Mutating a nanobody against a Bacillota ASCH domain-containing protein

The starting design is a 115-residue nanobody (VHH), modelled with all three CDRs and part of its framework against an ASCH domain-containing protein from Bacillota. All structures and outcomes here are computed, and none has been confirmed by experiment.

Target sequence: MKLWDAPFNSIKNGSKTIEMRLNDEKRSTIKVNDVIVFTNISTGDKIKTKVDNLYKYKTFEELYNNHDKISIGYKIDETASFEDMYNYYSKEDIDKYGVVGIEVRVI

Starting nanobody: QLQLVESGGGLVQAGGSMRLSCAASRNIQNLQMGWHRQAPGKQRELVAKIGPRGRLLADSVKGRFTISRDNTKNTVYLQMNSLKVEDTAVYYCAAFEFEEGDVYWGQGTQVTVSS

Predicted complex (target, then binder):
């Protein structure tokens, strides 16, 4: 999976433990104990992670209400808003597929 | 299949200004777009990104650079003010399709800041 520098570094340092995606056909195949390799788009650096848990929701609002903002990738001084996910996904696609929080740890 | 063409680079004195443009071969309104730079002997780094709803600048350029987009021209701009010698690099435009994981790169444009 490819990430911008900031979320990549947050997974690498362990502060971000939950990657957020649509629960589309590709993501619905992910299982606990799978290995996910994240790639920093800018540098090409890679990190290896293991899937510890999967959390499925109908909306990102539900996901945000069930997980702390640090674990989903916000800094302590940032305000978390589920509406930030509209930079990545349309409301139509969210309603169609639902969402998944993929809990990962660096190995 | 997305082509990106950067323009606007060149030589500029320290303290000067320069505007880079990135023209895309198709509509960009739903894409994550970004500017990256690579100085000699260094890793490529994010300078700025812009999505449909928000934008972000790297800490090293906050207050000096701005990023904008014109969806009618399929073009992203990087306005660079108060340029420093350490801003000297090849600047690359990138587009990221987050759902598919595809990344598209331009050929790059040289920016040289002289003291």
């Amino acid at each position: 999976m490819k990430l911008w520098d900031a979320p990549f570094n947050s997974i690498k340092n362990g502060s971000k433990t939950i990657e957020m995606r649509l629960n589309d056909e590709k993501r619905s195949t992910i299982k606990v104990n799978d290995v996910i390799v994240f790639t920093n788009i800018s540098t090409g650096d890679k990190i290896k992670t293991k899937v510890d848990n999967l959390y499925k929701y109908k909306t990102f609002e539900e996901l945000y209400n069930n997980h702390d903002k640090i674990s989903i990738g916000y800094k302590i001084d940032e305000t978390a808003s589920f509406e930030d996910m509209y930079n990545y996904y349309s409301k139509e696609d969210i309603d169609k597929y639902g969402v998944v929080g993929i809990e990962v740890r660096v190995i | 299949q997305l082509q990106l063409v950067e323009s606007g680079g060149g030589l500029v004195q320290a303290g000067g200004s320069m505007r880079l443009s990135c023209a895309a071969s198709r509509n960009i309104q739903n894409l994550q777009m970004g500017w990256h730079r690579q100085a000699p002997g260094k890793q490529r780094e994010l300078v700025a990104k812009i999505g449909p709803r928000g934008r972000l600048l790297a800490d090293s350029v906050k207050g000096r650079f701005t990023i904008s987009r014109d969806n009618t021209k399929n073009t992203v701009y990087l306005q660079m003010n108060s340029l420093k010698v350490e801003d000297t690099a090849v600047y690359y435009c990138a587009a990221f399709e987050f759902e598919e994981g595809d990344v598209y790169w331009g050929q790059g444009t040289q920016v040289t800041v002289s003291s």

Numbering runs sequentially along each chain and follows no antibody scheme. Mutations are always in the binder, and target residues are marked as such.

Binder residues Q32, L46, K49 and F96 gather around target W4. In CDR2, P52, R53 and G54 meet target N87. In CDR3, F98 lies against target R21, Y88 and Y89, E99 sits near target D24 and D93, and the G101 backbone hydrogen-bonds to target K2. Binder F96, V103 and W105 cover target I41, while framework residues H36, Q43 and R44 run along target S42 and T43. Each trial is made from, and compared with, the best design so far, called the incumbent.

Trial 1. F98N/G101E ranks worse than the starting design. The model cannot place this variant reliably, so its contacts are unknown. The pair removes the ring lying against target R21, Y88 and Y89 and replaces a flexible glycine beside target K2, and either change could be responsible.

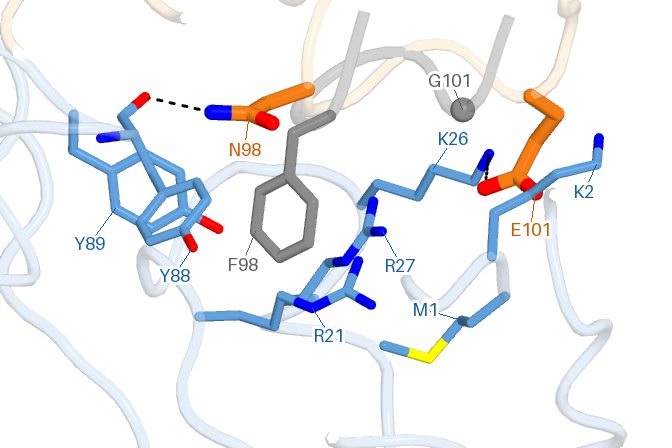
F98N/G101E near target K2, R21, Y88 and Y89, with old side chains in gray, new ones in orange and target residues in blue. Only one of the repeated predictions is pictured each time, with dashes for its possible hydrogen bonds; the discussion ignores those that don't recur across predictions.

Trial 2. G101D leaves predicted affinity about unchanged. The aspartate keeps the backbone hydrogen bond to target K2, adds a bond to that residue's main chain, and rests against target M1 and K2. These extra contacts bring no clear benefit, and the starting design remains the incumbent.

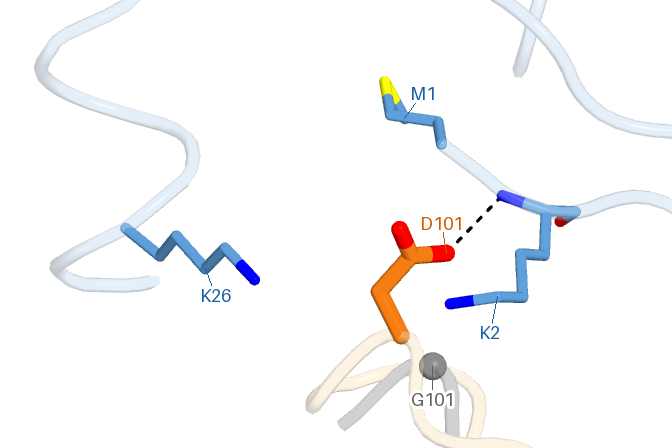
G101D with target M1, K2 and K26.

Trial 3. R53Y is predicted to impair binding. The CDR2 arginine lies along target Y86 and N87, with its backbone bonded to the latter. A rigid ring may fit there less easily than a flexible chain, but the variant has no dependable pose in which to check this.

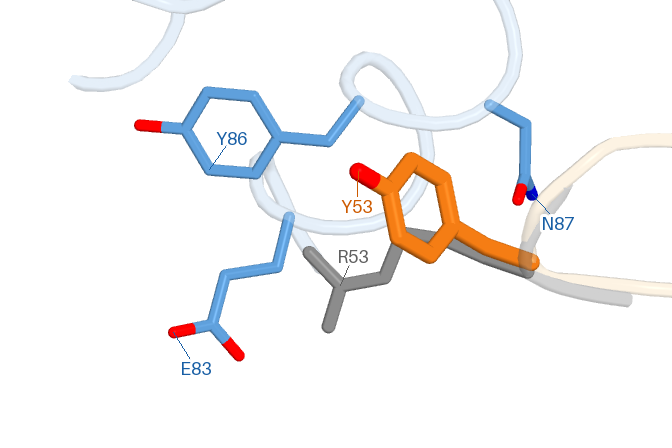
R53Y beside target E83, Y86 and N87.

Trial 4. With E99K/G101D, predicted affinity rises sharply. E99 held a negative charge near target D24 and D93, whereas K99 lies against target L22, Y89 and Y97 and bonds through its backbone to target R27. D101 repeats its trial 2 contacts and adds a salt bridge to target K2, and binder H36 now touches target W4. Since G101D alone was neutral, E99K makes the difference, plausibly by relieving repulsion and adding packing, though it may need the aspartate as a partner. Both mutations are carried forward.

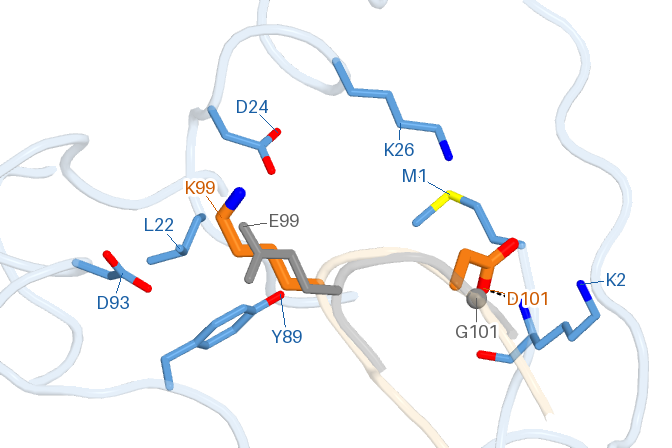
E99K/G101D among target K2, L22, D24, Y89 and D93.

Trial 5. G51D scores below the new incumbent. The glycine only grazes target N87, while the aspartate sits against it, and binder K99 gains a salt bridge to target D93. The added contacts do not explain the drop. One possibility is the cost of partly shielding a carboxylate from water.

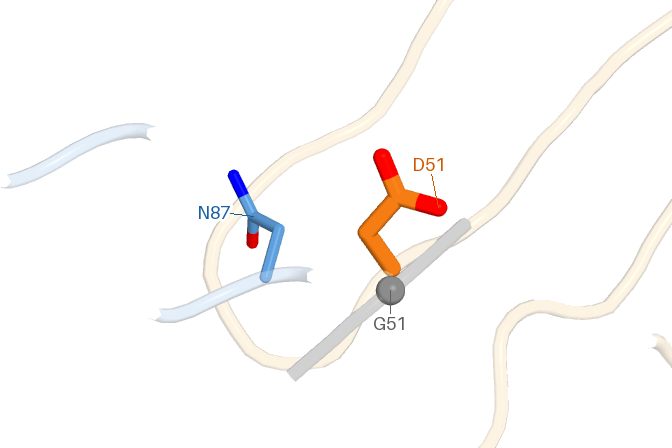
G51D next to target N87.

Trial 6. Q32Y decreases predicted affinity. In the incumbent, this CDR1 glutamine hydrogen-bonds to target W4 and the main chain of target N87. Tyrosine touches target W4, N87 and Y88 but makes neither bond. The D101 salt bridge and the contact between H36 and target W4 also disappear. Aromatic bulk seems a poor substitute for a well-placed amide here.

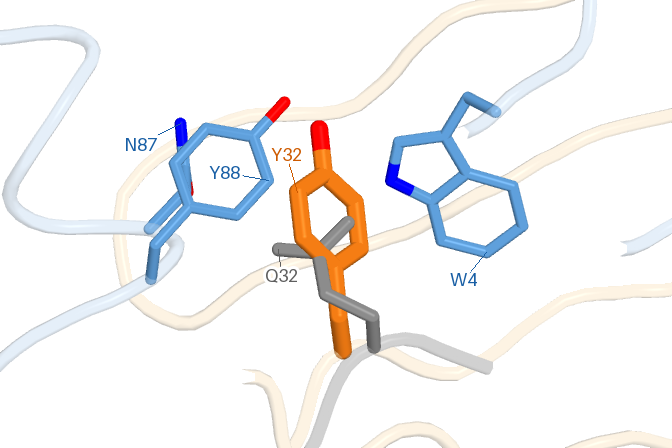
Q32Y with target W4, N87 and Y88.

Trial 7. Q32T/D101W ranks far worse, and no reliable pose emerges. Threonine is probably too short to reproduce the glutamine's bonds to target W4 and N87, and tryptophan cannot form a salt bridge with target K2. Their separate costs are unknown.

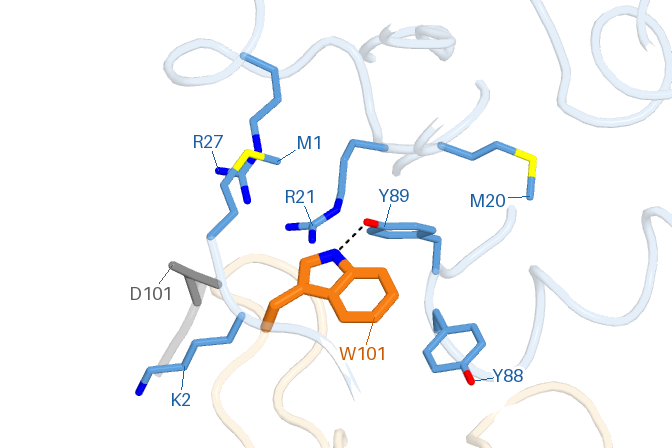
D101W near target M1, K2, R21 and Y89.

Trial 8. For G51D/D101T, predicted affinity falls steeply. The binder's placement is too uncertain to read contacts from. G51D was already unfavorable alone, and removing the negative charge beside target K2 may compound the loss.

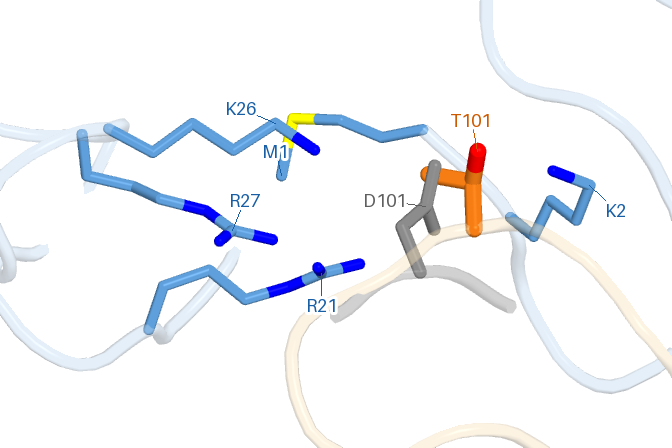
D101T, laid onto the earlier design's pose, with target M1, K2, R21 and R27.

Trial 9. G51N/F98Y scores below the incumbent. N51 meets target N87, while Y98 keeps the ring contacts and adds hydrogen bonds to target E19, R21 and the M20 main chain. Binder D101 also gains a salt bridge to target R21. These gains leave the result unexplained, although polar groups must give up bonds to water to make new ones. Neither mutation is tested alone.

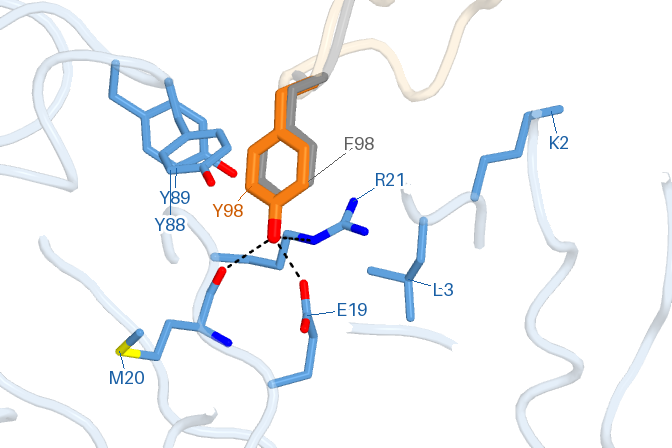
F98Y among target E19, M20, R21, Y88 and Y89.

Trial 10. F96Y/F98I ranks about level with the incumbent and is not kept. Y96 still touches target K2, W4 and I41 and adds a bond to the target K2 main chain. I98 retains the contacts with target R21, Y88 and Y89 and makes a backbone bond to target R27, while binder Q32 loses its bond to target W4. Both positions appear to tolerate changes that preserve packing, though opposing effects could be cancelling.

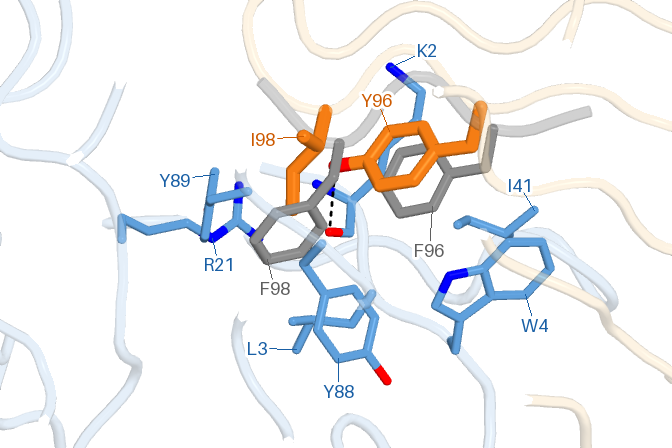
F96Y/F98I with target K2, W4, R21, I41, Y88 and Y89.

Trial 11. G51L is predicted to improve binding. Leucine settles against target N87, which glycine scarcely reached, and binder K99 gains a salt bridge to target D93. Aspartate produced the same contact changes in trial 5 with the opposite outcome, so the likely advantage is filling this space with a nonpolar side chain. L51 joins the incumbent.

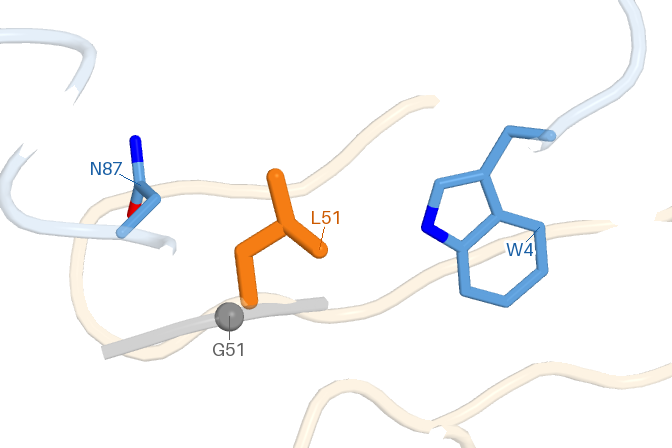
G51L beside target W4 and N87.

Trial 12. F96I makes no clear difference to predicted affinity. Isoleucine covers target K2, W4 and I41 as phenylalanine does, suggesting that hydrophobic contact matters more here than aromaticity. Nearby, F98 trades target R21 for target W4, and K99 shifts from target Y89 to Y97 and loses its salt bridge. The incumbent keeps F96.

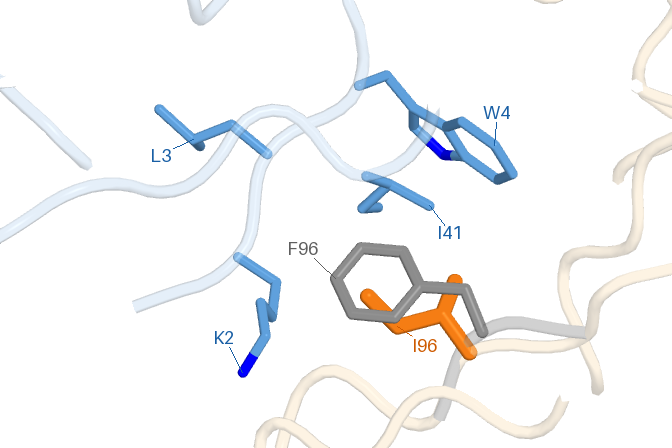
F96I with target K2, L3, W4 and I41.

Trial 13. G54S/V103L scores above the incumbent. Position 54, by now only brushing target N87, regains a backbone hydrogen bond to it. L103 contacts target K2 and I41 as valine did, perhaps covering them more fully. The salt bridge from K99 to target D93 is lost, so it appears dispensable. Both mutations are carried forward, and the credit cannot be divided.

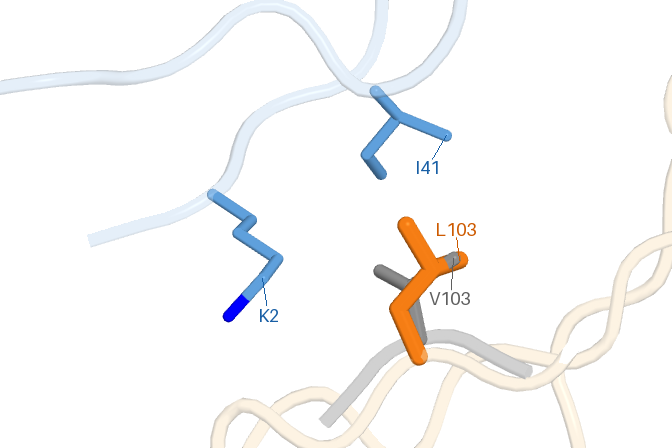
V103L against target K2 and I41.

Trial 14. L51K/D101Y is predicted to impair binding severely. The pair puts a charge where leucine met target N87 and removes the carboxylate paired with target K2. Either could be costly, but the modelled complex is too uncertain to show how.

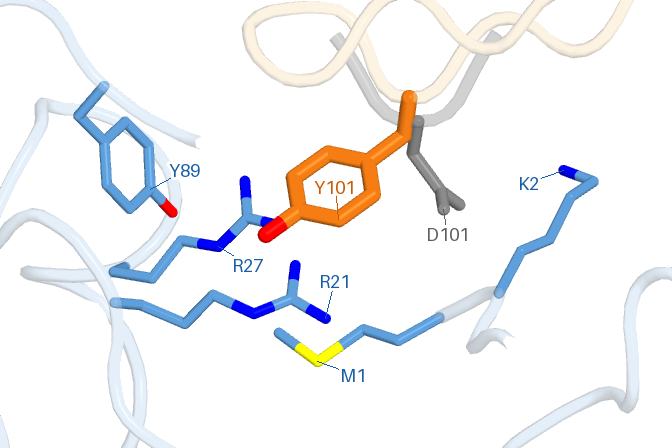
D101Y, superimposed on the earlier design's pose, near target M1, K2, R21 and Y89.

Trial 15. L51K/L103K also ranks far worse, again without a trustworthy pose. D101 is retained this time, but two nonpolar contacts become positively charged. A lysine at 103 would face hydrophobic target I41 and like-charged target K2, a plausible mismatch that cannot be separated from the effect of L51K.

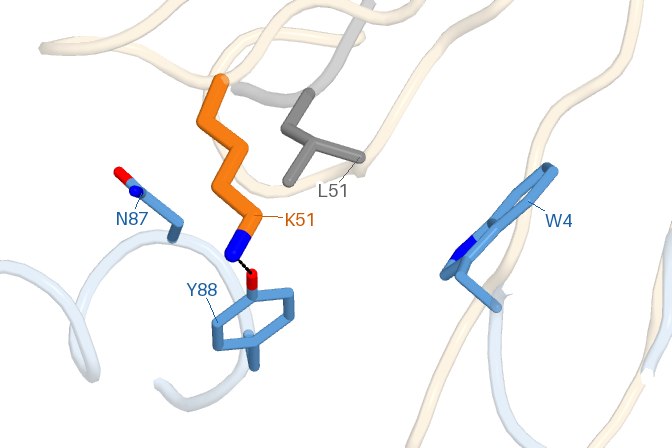
L51K near target W4, N87 and Y88.

Trial 16. With R53V, predicted affinity decreases. Valine keeps the backbone bond to target N87 and leans on that residue, and binder S54 adds another bond to it. The contact with target Y86 is lost, however. Taken with trial 3, this suggests that the position benefits from arginine's combination of reach and flexibility, or from its charge.

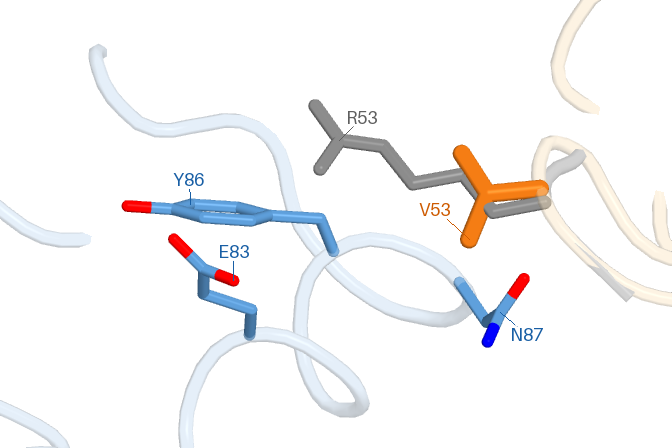
R53V beside target E83, Y86 and N87.

Trial 17. F98Q ranks worse. Glutamine still touches target Y88 and Y89 but no longer target R21. Binder Q32 and S54 lose hydrogen bonds to target N87, and L46 leaves target D5, although L51 and K99 each gain some packing. This single mutation supports a preference for a hydrophobic side chain at 98, consistent with the paired mutations tried there.

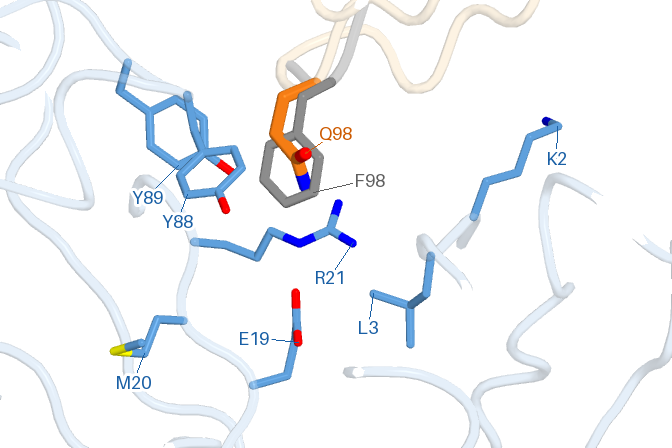
F98Q among target E19, R21, Y88 and Y89.

Trial 18. F98I/D101Q scores far below the incumbent. I98 keeps the same packing partners as phenylalanine. Q101 keeps the hydrogen bonds to target K2 but loses the salt bridge and the packing against target M1 and K2. Binder K99 leaves target L22 and Y89 and pairs with target D93, and Q32 loses its bond to target N87. Since F98I was tolerated in trial 10, D101Q is the likelier cause, though the backgrounds differ.

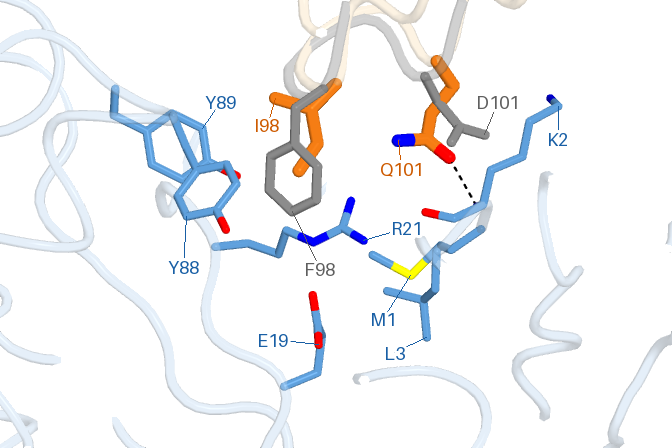
F98I/D101Q with target M1, K2, R21, Y88 and Y89.

Trial 19. S54Y/D101N brings a large fall in predicted affinity, and the variant cannot be placed with confidence. Asparagine resembles aspartate in shape but lacks its charge, which again points to the pairing with target K2. A bulky tyrosine beside target N87 could also contribute.

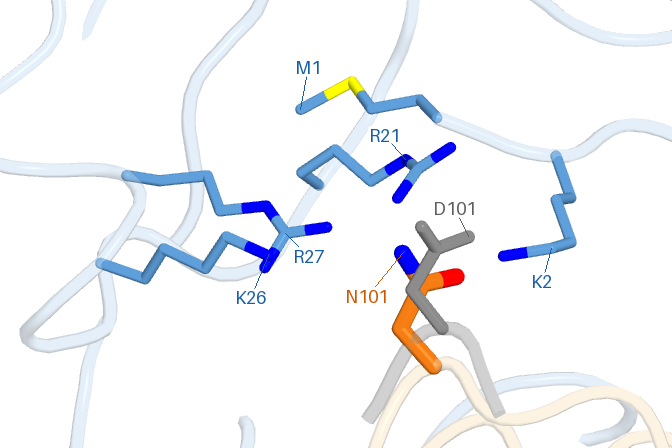
D101N, overlaid on the earlier design's pose, with target M1, K2, K26 and R27.

The best design overall comes from trial 13. It carries G51L/G54S/E99K/G101D/V103L, ranks far better than the start and has a confidently predicted interface.

Final nanobody: QLQLVESGGGLVQAGGSMRLSCAASRNIQNLQMGWHRQAPGKQRELVAKILPRSRLLADSVKGRFTISRDNTKNTVYLQMNSLKVEDTAVYYCAAFEFKEDDLYWGQGTQVTVSS

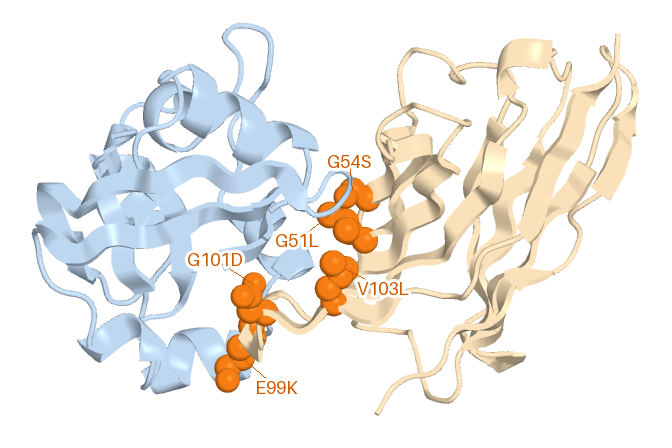
The final complex, with the target in pale blue, the binder in pale orange and the side chains that differ from the start as orange spheres.

Against this target, the predictions favor a CDR3 whose charges suit their surroundings. The largest gain comes with lysine at 99, lying against target L22 and Y89 near an acidic patch, together with aspartate at 101, paired with target K2. Once that pair is present, every variant that replaces D101 ranks far worse, although each also carries a second mutation.

Around these charges, the predictions favor hydrophobic side chains: phenylalanine or isoleucine at 96 against target W4 and I41, phenylalanine at 98 against target R21, Y88 and Y89, and leucine at 51 against target N87. Leucine at 103 and serine at 54 help when introduced together. Binder Q32 is worth keeping for its bonds to target W4 and N87, as is R53 for its reach to target Y86. The framework contacts around target W4, I41 and S42 remain untested.

The changes to avoid, on these predictions, are an acid at 99 or 51, glutamine at 98, tyrosine at 32, tyrosine or valine at 53, lysines at 51 and 103 together, and probably any loss of charge at 101. Several variants gain hydrogen bonds without ranking better, so matching charge and hydrophobic character to each patch looks like the more useful guide.